# Editing a nanobody against a Pseudomonas anti-anti-sigma factor

The target, a Pseudomonas anti-anti-sigma factor: MIAFERVGERLQAAVHTELTIYQVAELHSAASPWLAQPCDWALDLDEVPEIDGAGLQWLLHLYHQLRASGHALSVTQASACVAEAMRLCPTALASPACP

The starting nanobody: QVQLQESGGGLVQPGGSLRLSCAASGFTFSDADLSWVRQAPGEGREWVSGISAFMGIRDYADSVKGRFTIARDNVKNTLYLLMDSLKSDDTAVYYCAKSNAWFAPGYLEDLDSWGQGTQVTVSS

Computed backbone of the complex, before any changes:
């Protein structure tokens, strides 16, 4: 579902499953050990076939958690559905509803 | 074909203000993540601020937080940096840069297109 590889000072993370309410808890559980020893992340979402509001909130949570530890989250690639969801969901994350 | 052109730099006294502009072309401006990066004489590049197309996220280096404001105008394809309460150690060449990745703050290696820079000098 998610593969990790440390490359220099940056963690390469690749998601191979959907970013939806059905997957985010398991994805976060898999990510948790890496967040305990934080570094900068390069996140590859090119193979993600579907995303919903829970998936978008998980991406924001990762961003904020890494930023709080002084580290960056970069989404280096995104599937078409992820890219569209990120572009079309403007200020809705204070409320989980997207229009 | 990406082009970024900074303007608005100059000489200013400590405590003063400047607004930097970056005119952009050659890409879909509203979809891009953009950053301001500065380089003081004899030093490496320092990321200053970034703005993401995702949710309008804006972020700042701790050294400028509370003093600088990043903004974008998707109609004019222009990125801004509003700089208040300037200090002598803000003296640098300021670059506008486009990311090939998403989220701010931008990781410097993810910045793939750069402007020529505009000089900001805060007199001592």
């Amino acid at each position: 579902m998610i593969a990790f590889e440390r490359v220099g000072e940056r963690l390469q993370a690749a998601v191979h499953t959907e970013l939806t309410i059905y997957q985010v808890a398991e994805l976060h559980s898999a990510a948790s050990p890496w967040l305990a020893q934080p570094c900068d992340w390069a996140l590859d979402l090119d193979e993600v076939p579907e995303i919903d509001g829970a998936g978008l909130q998980w991406l924001l949570h990762l961003y904020h958690q890494l930023r709080a530890s002084g580290h960056a989250l970069s989404v280096t690639q995104a599937s078409a559905c992820v890219a569209e969801a990120m572009r079309l969901c403007p200020t809705a994350l204070a409320s989980p509803a997207c229009p | 074909q990406v082009q970024l052109q900074e303007s608005g730099g100059g000489l200013v006294q400590p405590g003063g203000s400047l607004r930097l502009s970056c005119a952009a072309s050659g890409f879909t401006f509203s979809d891009a993540d953009l950053s301001w990066v500065r380089q003081a004489p004899g030093e490496g590049r320092e990321w200053v601020s970034g703005i993401s197309a995702f949710m309008g996220i804006r972020d700042y280096a701790d050294s400028v937080k509370g003093r600088f404001t990043i903004a974008r105008d998707n109609v004019k394809n222009t990125l801004y940096l509003l700089m208040d309460s300037l200090k002598s150690d803000d003296t640098a060449v300021y670059y506008c840069a486009k990311s090939n990745a998403w989220f701010a703050p931008g990781y410097l290696e993810d910045l793939d297109s750069w402007g020529q820079g505009t000089q900001v000098t805060v007199s001592s």

Numbering runs sequentially along each chain, with no antibody scheme. Every structure and binding outcome here is computed, and none is measured.

On the target, helical residues Leu56, Leu59, Leu60, Tyr63 and Met86 form a hydrophobic surface beside a strand carrying Leu73, Ser74 and Val75. Arg10, Asp40, Arg67 and Arg87 add charge to the site.

The binder covers the hydrophobic surface with Phe54 from its CDR2 loop and Trp102 and Phe103 from CDR3. Its Asp31, Asp59 and Asp110 form salt bridges with target Arg87, Arg67 and Arg10, respectively. Each variant is built on and compared with the best design so far, called the template.

## Asp31Tyr/Pro105Leu

When it comes to Asp31Tyr/Pro105Leu, predicted binding stays about where it was. In CDR1, Tyr31 still rests against target Arg87 but cannot form the salt bridge. In CDR3, Leu105 takes over proline's contact with target Tyr63. The bridge appears dispensable, and the starting design remains the template.

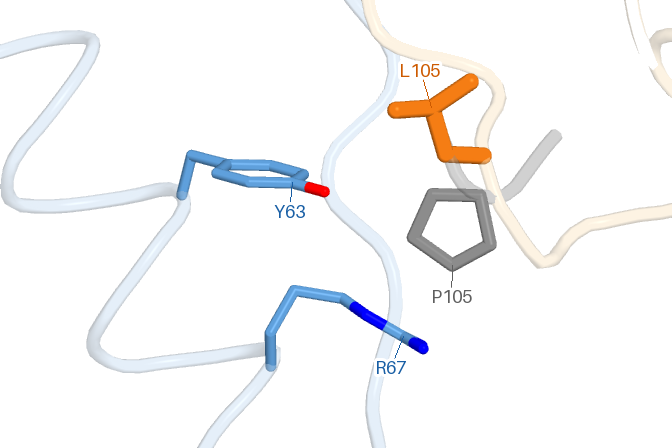
Pro105Leu beside target Tyr63 and Arg67, with the old side chain gray, the new one orange and target residues blue. Only one of the repeated predictions is pictured each time, with dashes for its possible hydrogen bonds; a bond that most other predictions lack is treated as absent in the text.

## Asp31Tyr/Asn100Ser

With Asp31Tyr/Asn100Ser, binding holds steady, per the model. Tyr31 again lies against target Arg87. The shorter Ser100 in CDR3 gives up a marginal contact with target Thr76, while binder Met55 reaches target Leu60. Neither edit is kept.

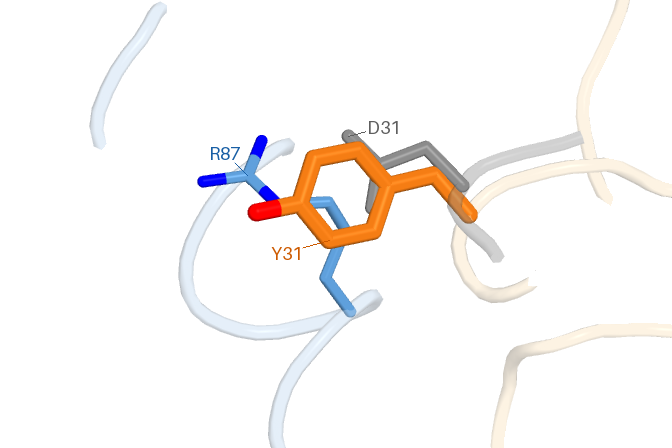
Asp31Tyr beside target Arg87.

## Asn100Glu/Ala101Gly/Phe103Leu

For Asn100Glu/Ala101Gly/Phe103Leu, the computed verdict is strongly destabilizing for binding. In the template, Asn100 grazes target Thr76, Ala101 leans on it, and Phe103 sits among target Leu59, Tyr63, Leu73, Val75 and Met86. The variant cannot be placed reliably, so its contacts are unknown. Glycine may loosen CDR3, but no edit can be singled out.

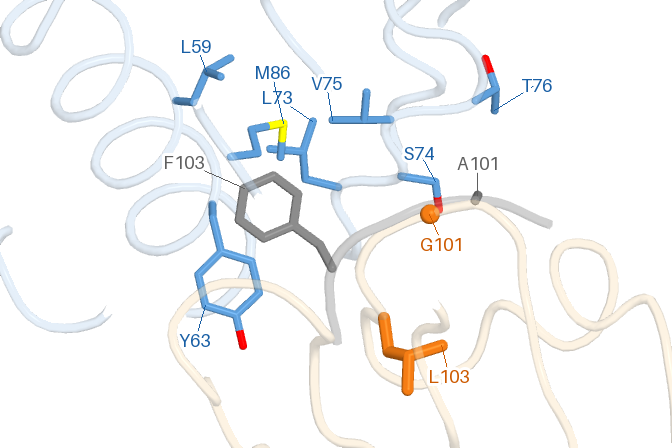
Phe103Leu and Ala101Gly overlaid on the template's pose, near target Tyr63, Val75, Thr76 and Met86.

## Ala53Val/Tyr107Gln

After Ala53Val/Tyr107Gln, the binder shows parity with the template in predicted affinity. In CDR2, Ala53 only brushes target Met86, whereas Val53 meets target Arg87. In CDR3, Gln107 keeps tyrosine's contacts with target Arg10 and Asp40 and hydrogen-bonds to Arg10, Ser74 and the backbone of Trp41 and Ala72. Binder Glu109 also gains a salt bridge to target Arg10.

These polar bonds may only repay the cost of displacing water. The template stays.

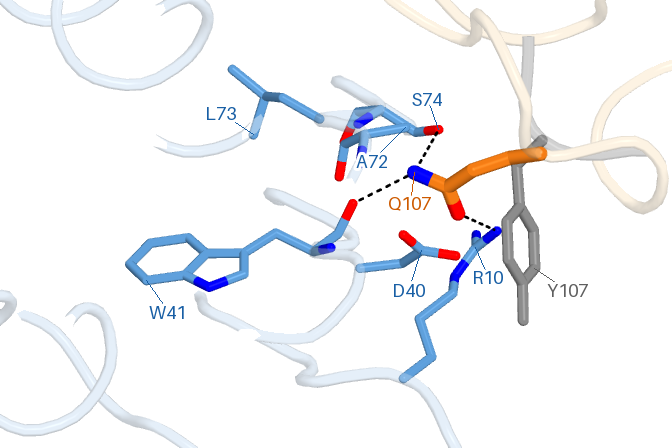
Tyr107Gln among target Arg10, Asp40, Trp41, Ala72 and Ser74.

## Phe54Leu/Asp59Glu/Ala104Val

The binder receives Phe54Leu/Asp59Glu/Ala104Val, and the predicted outcome for binding is a steep decline. Template Phe54 covers target Leu56, Leu60 and Met86, binder Asp59 bonds to target Tyr63 and Arg67, and Ala104 in CDR3 has no stable partner. No trustworthy complex emerges for the variant. Glutamate keeps the charge, but its extra length could upset those bonds, one of several possible causes.

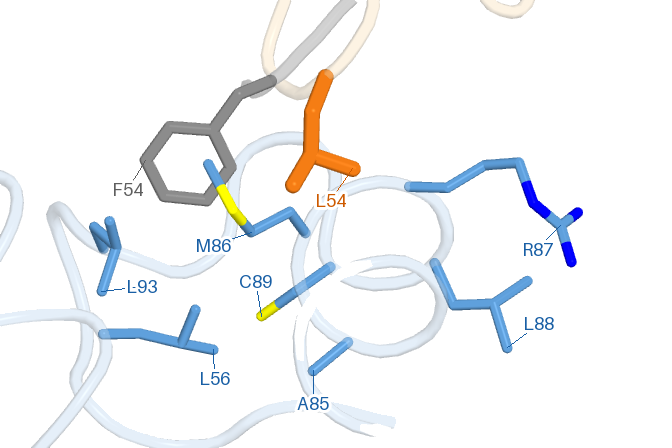
Phe54Leu overlaid on the template's pose, near target Leu56, Met86 and Cys89.

## Trp102Phe/Phe103Gly

As for Trp102Phe/Phe103Gly, modelled binding gets much worse. Template Trp102 makes a backbone hydrogen bond with target Val75 and contacts target Ala83 and Met86. The variant's placement is uncertain, but shrinking this ring and deleting the neighboring side chain probably strips much of the hydrophobic center from the interface.

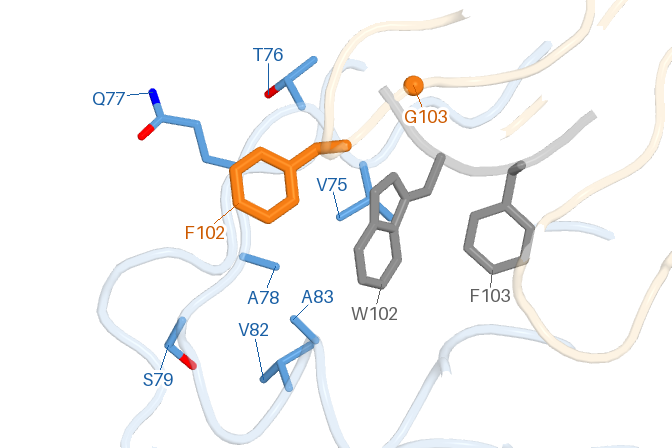
Trp102Phe/Phe103Gly overlaid on the template's pose, near target Val75, Gln77 and Ala83.

## Ser52Leu/Pro105Leu/Leu108Ile

With Ser52Leu/Pro105Leu/Leu108Ile, binding rises, per the model. Ser52 in CDR2 has no lasting contact, but Leu52 reaches target Tyr63, which Leu105 also touches as proline did. Position 108 in CDR3 stays free of the target. Binder Ile57 leaves target Tyr63, binder Ala101 eases off target Thr76, and binder Asp31 loses its salt bridge.

Surrounding the tyrosine ring with leucines plausibly outweighs these losses, although no edit is isolated. This variant becomes the template.

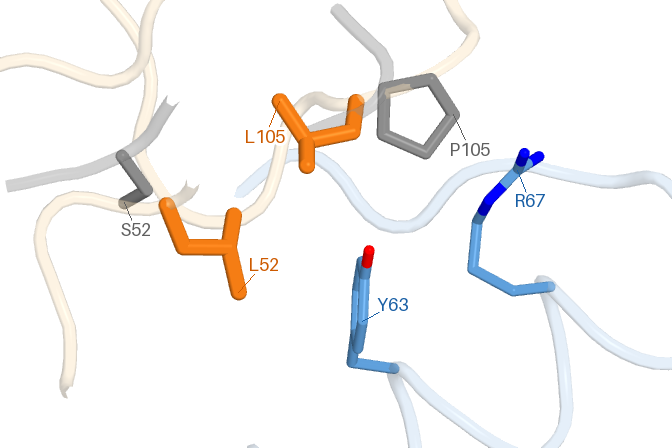
Pro105Leu and Ser52Leu beside target Tyr63 and Arg67.

## Asp31Tyr/Phe103Leu

The predicted verdict on Asp31Tyr/Phe103Leu is destabilizing for binding. Tyr31 preserves the contact with target Arg87. Leu103 retains target Leu73 and Met86 and adds Val75, but loses Leu59, Leu60 and Tyr63. Reduced coverage of that helix may be the cost in this particular combination.

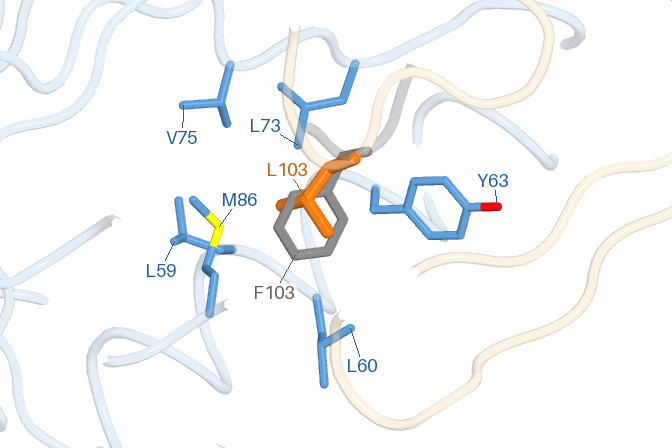
Phe103Leu among target Leu59, Leu60, Tyr63, Leu73, Val75 and Met86.

## Asp31Tyr/Phe54Met

After Asp31Tyr/Phe54Met, the binder shows a large loss in expected affinity. Tyr31 stays on target Arg87, and Met54 holds target Leu56 and Leu60 while losing Met86 and Leu93. Binder Met55 and Ala104 also let go of target Leu93 and Ser74, respectively. New contacts elsewhere, with target Arg67 and Val75, apparently fail to compensate on this template.

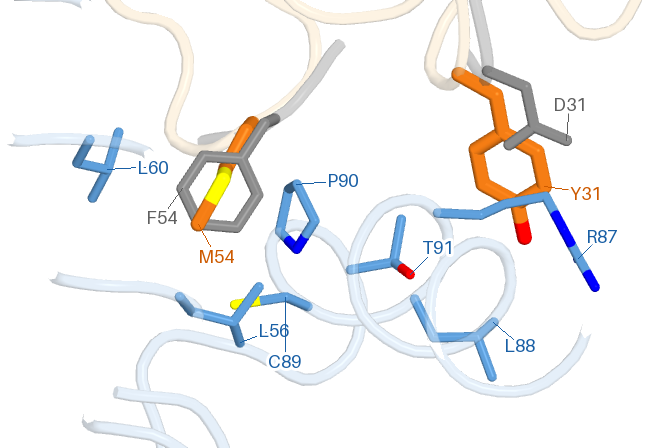
Asp31Tyr/Phe54Met near target Leu56, Leu60 and Arg87.

## Asp31Tyr/Phe54Met/Phe103Leu

The edits are combined as Asp31Tyr/Phe54Met/Phe103Leu, and the computed outcome for binding is essentially no change. Tyr31 remains against target Arg87, Met54 now keeps target Met86 along with Leu56 and Leu60, and Leu103 touches target Leu59, Leu73 and Val75.

Two unfavorable pairs thus merge into a neutral set. Binder positions 54 and 103 share one hydrophobic surface, so the fit of each may depend on the other. The template is unchanged.

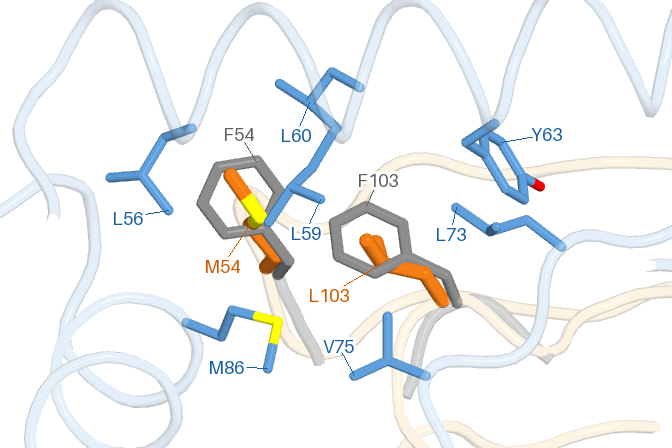
Phe103Leu and Phe54Met among target Leu56, Leu59, Leu60, Leu73 and Met86.

## Met55Ile/Ala104Asn

When it comes to Met55Ile/Ala104Asn, predicted binding gets far worse. Met55 in CDR2 lies against target Pro90 and Leu93, whereas Ile55 only skims Pro90 and Ala97. In this template, Ala104 contacts target Ser74 and shares a backbone hydrogen bond with target Leu73, but Asn104 hardly reaches either. Binder Phe54 also loses target Leu56. Isoleucine's branching and asparagine's bulk may each disturb a close fit.

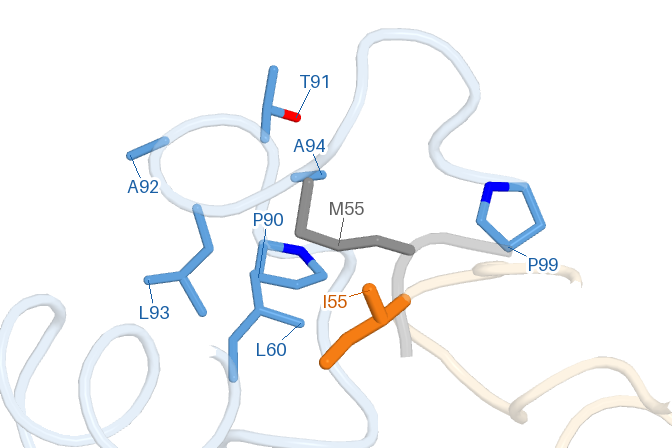
Met55Ile near target Leu60, Pro90 and Leu93.

## Leu52Asp/Ala101Leu

With Leu52Asp/Ala101Leu, binding drops, per the model. Asp52 gives up leucine's contact with target Tyr63, while Leu101 settles against target Thr76, which alanine only grazes. Contacts with target Arg87, Gln77 and Ser74 are lost elsewhere. A charged carboxylate is a poor cover for an aromatic ring, so the result fits a useful role for Leu52 without proving it.

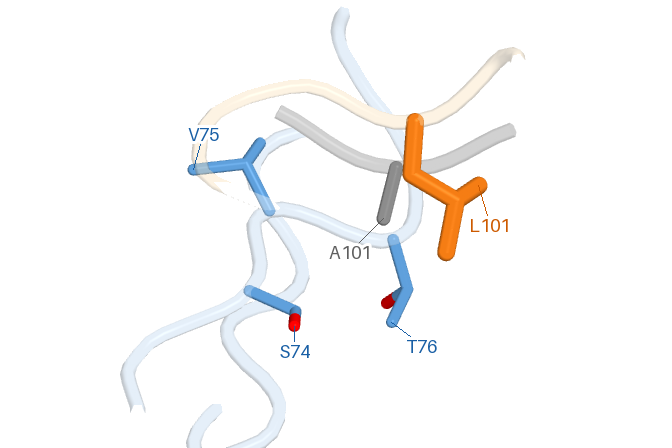
Ala101Leu beside target Ser74, Val75 and Thr76.

## Phe103Leu/Asp110Ser

For Phe103Leu/Asp110Ser, the computed verdict is stabilizing for binding. Leu103 again trades target Leu59, Leu60 and Tyr63 for Val75. Ser110 in CDR3 loses aspartate's salt bridge with target Arg10 and its hydrogen bond to target Ser74. Meanwhile, binder Tyr107 gains a hydrogen bond to target Arg10, and the backbone of binder Leu105 gains one to target Arg67.

The direct contacts do not explain the gain. Since Phe103Leu fares worse alongside Asp31Tyr, Ser110 may help CDR3 settle differently. Both edits enter the template.

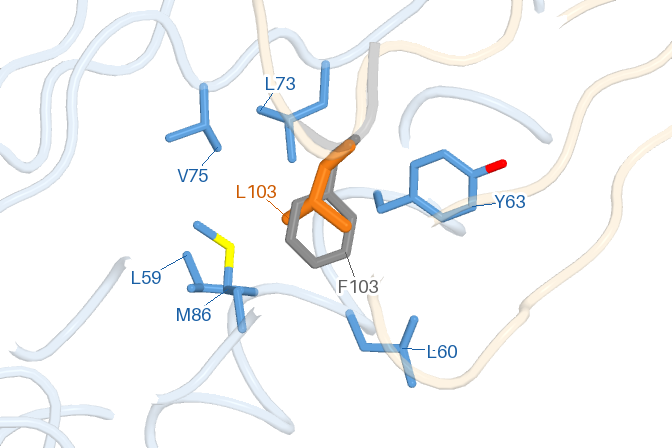
Phe103Leu with target Leu59, Tyr63, Leu73, Val75 and Met86.

## Leu52Tyr/Phe54His/Ala101Arg

After Leu52Tyr/Phe54His/Ala101Arg, predicted affinity falls far below the template's. Leu52 normally meets target Tyr63, Phe54 covers target Leu56, Leu60 and Met86, and Ala101 skirts the target strand. The variant has no dependable pose. Polar histidine may suit the hydrophobic patch poorly, and the two larger side chains may crowd the interface.

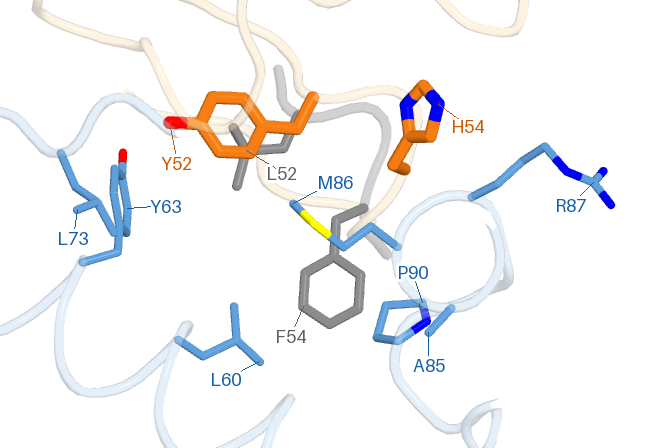
Phe54His and Leu52Tyr near target Leu60, Tyr63 and Met86.

## Trp102Ile/Ala104Thr/Tyr107Arg

The binder takes on Trp102Ile/Ala104Thr/Tyr107Arg, and the modelled outcome for binding is a sharp decline. In the template, Trp102 spans target Val75, Gln77, Ala78 and Met86, Ala104 touches target Ser74, and Tyr107 bonds to target Arg10. The new complex is too uncertain to read. Isoleucine and threonine both branch next to the backbone, which could hinder CDR3's approach to the strand.

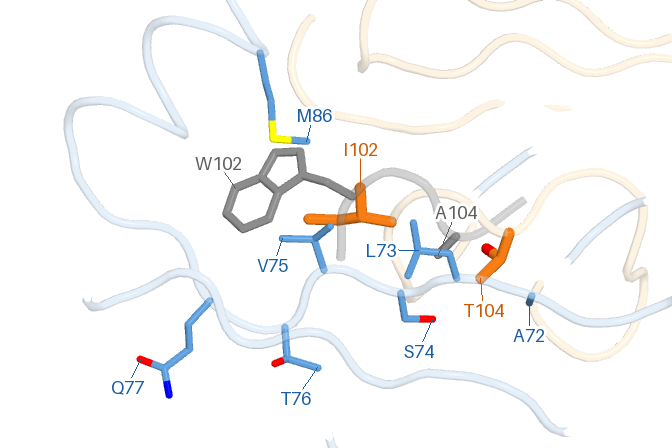
Trp102Ile and Ala104Thr near target Leu73, Ser74, Val75 and Met86.

## Trp102Leu/Tyr107Arg

As for Trp102Leu/Tyr107Arg, predicted binding stays roughly level. Leu102 loses target Gln77 and Ala78 but keeps Val75, Met86 and the backbone hydrogen bond. Arg107 forms a salt bridge with target Asp40, perhaps offset by repulsion from target Arg10.

The tryptophan ring therefore seems replaceable, and Arg107 alone is unlikely to explain the previous decline. Neither edit is carried forward.

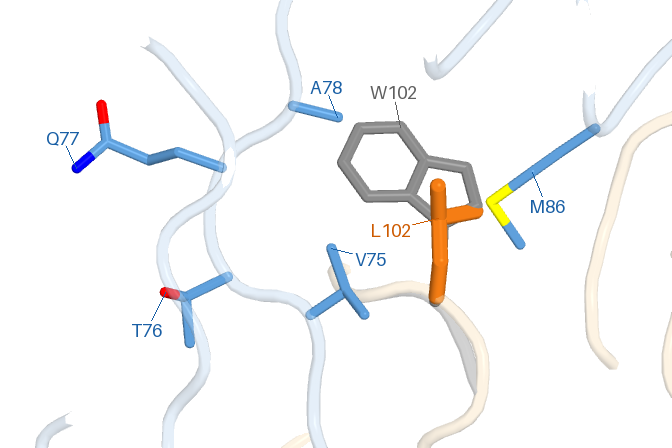
Trp102Leu beside target Val75, Gln77, Ala78 and Met86.

## Asp59Met/Leu103Phe

With Asp59Met/Leu103Phe, binding drops steeply, per the model. No reliable pose shows the new contacts, but methionine cannot reproduce Asp59's salt bridge with target Arg67 and is a weak hydrogen-bond partner for target Tyr63. Because earlier templates accommodate Phe103 on the hydrophobic surface, losing the aspartate is the likelier cause.

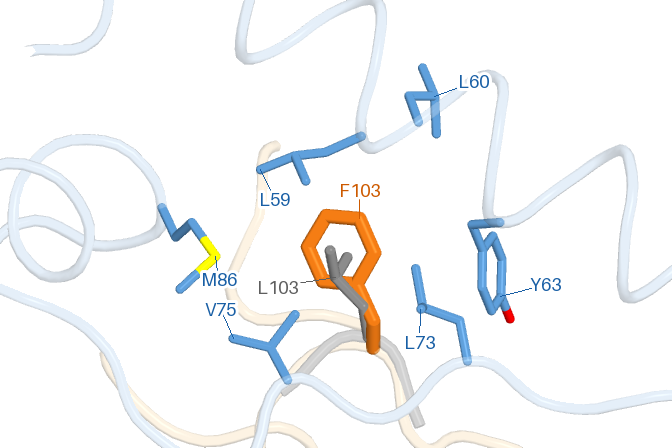
Leu103Phe among target Leu59, Tyr63, Leu73, Val75 and Met86.

## Asp31Tyr/Phe54Met with Leu103 and Ser110 in place

On this template, the predicted verdict on Asp31Tyr/Phe54Met is stabilizing for binding. Tyr31 keeps target Arg87, and Met54 matches phenylalanine's contacts with target Leu56, Leu60 and Met86. Binder Leu105 loses its backbone bond to target Arg67, so the contacts offer no clear reason for the gain.

The same pair fares far worse with Phe103 and Asp110 present, which suggests that flexible methionine fits better alongside Leu103. Both edits are kept.

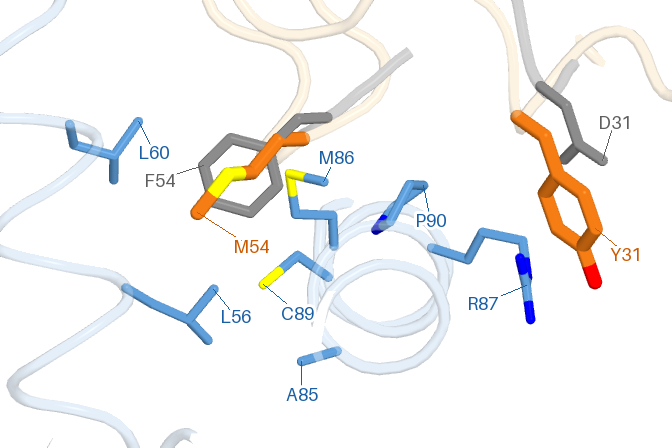
Asp31Tyr/Phe54Met near target Leu56, Leu60, Met86 and Arg87.

## The resulting design

The best design overall: QVQLQESGGGLVQPGGSLRLSCAASGFTFSYADLSWVRQAPGEGREWVSGILAMMGIRDYADSVKGRFTIARDNVKNTLYLLMDSLKSDDTAVYYCAKSNAWLALGYIESLDSWGQGTQVTVSS

It carries Asp31Tyr/Ser52Leu/Phe54Met/Phe103Leu/Pro105Leu/Leu108Ile/Asp110Ser. Its interface is modelled with confidence, and its predicted binding is far better than that of the starting nanobody.

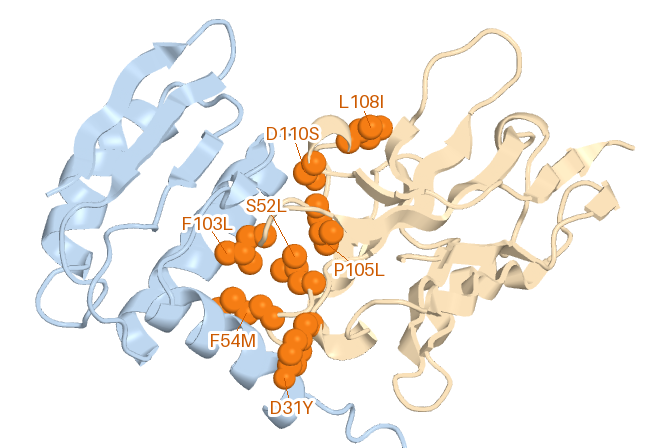
The whole final complex, with the target pale blue, the binder pale orange and side chains that differ from the start as orange spheres.

## What this target wants from a binder

The predictions favor nonpolar coverage of the helices and the adjoining strand. Binder Met54 lies over target Leu56, Leu60 and Met86, binder Leu103 meets target Leu59, Leu73, Val75 and Met86, and binder Leu52 and Leu105 both contact target Tyr63. Position 102 accepts tryptophan or leucine, each preserving the backbone bond to target Val75. Among polar contacts, binder Asp59's bonds to target Tyr63 and Arg67 look most worth keeping, while binder positions 31, 107 and 110 are more permissive.

The predictions disfavor variants with glycine at binder position 101 or 103, aspartate at 52, histidine at 54, isoleucine at 55 or 102, a replacement for Asp59, or a larger residue in place of Ala104, though each warning comes from combined edits. Extra hydrogen bonds alone promise no gain. Edits are best judged together, since Tyr31 and Met54 improve predicted binding here only once Leu103 and Ser110 are in place.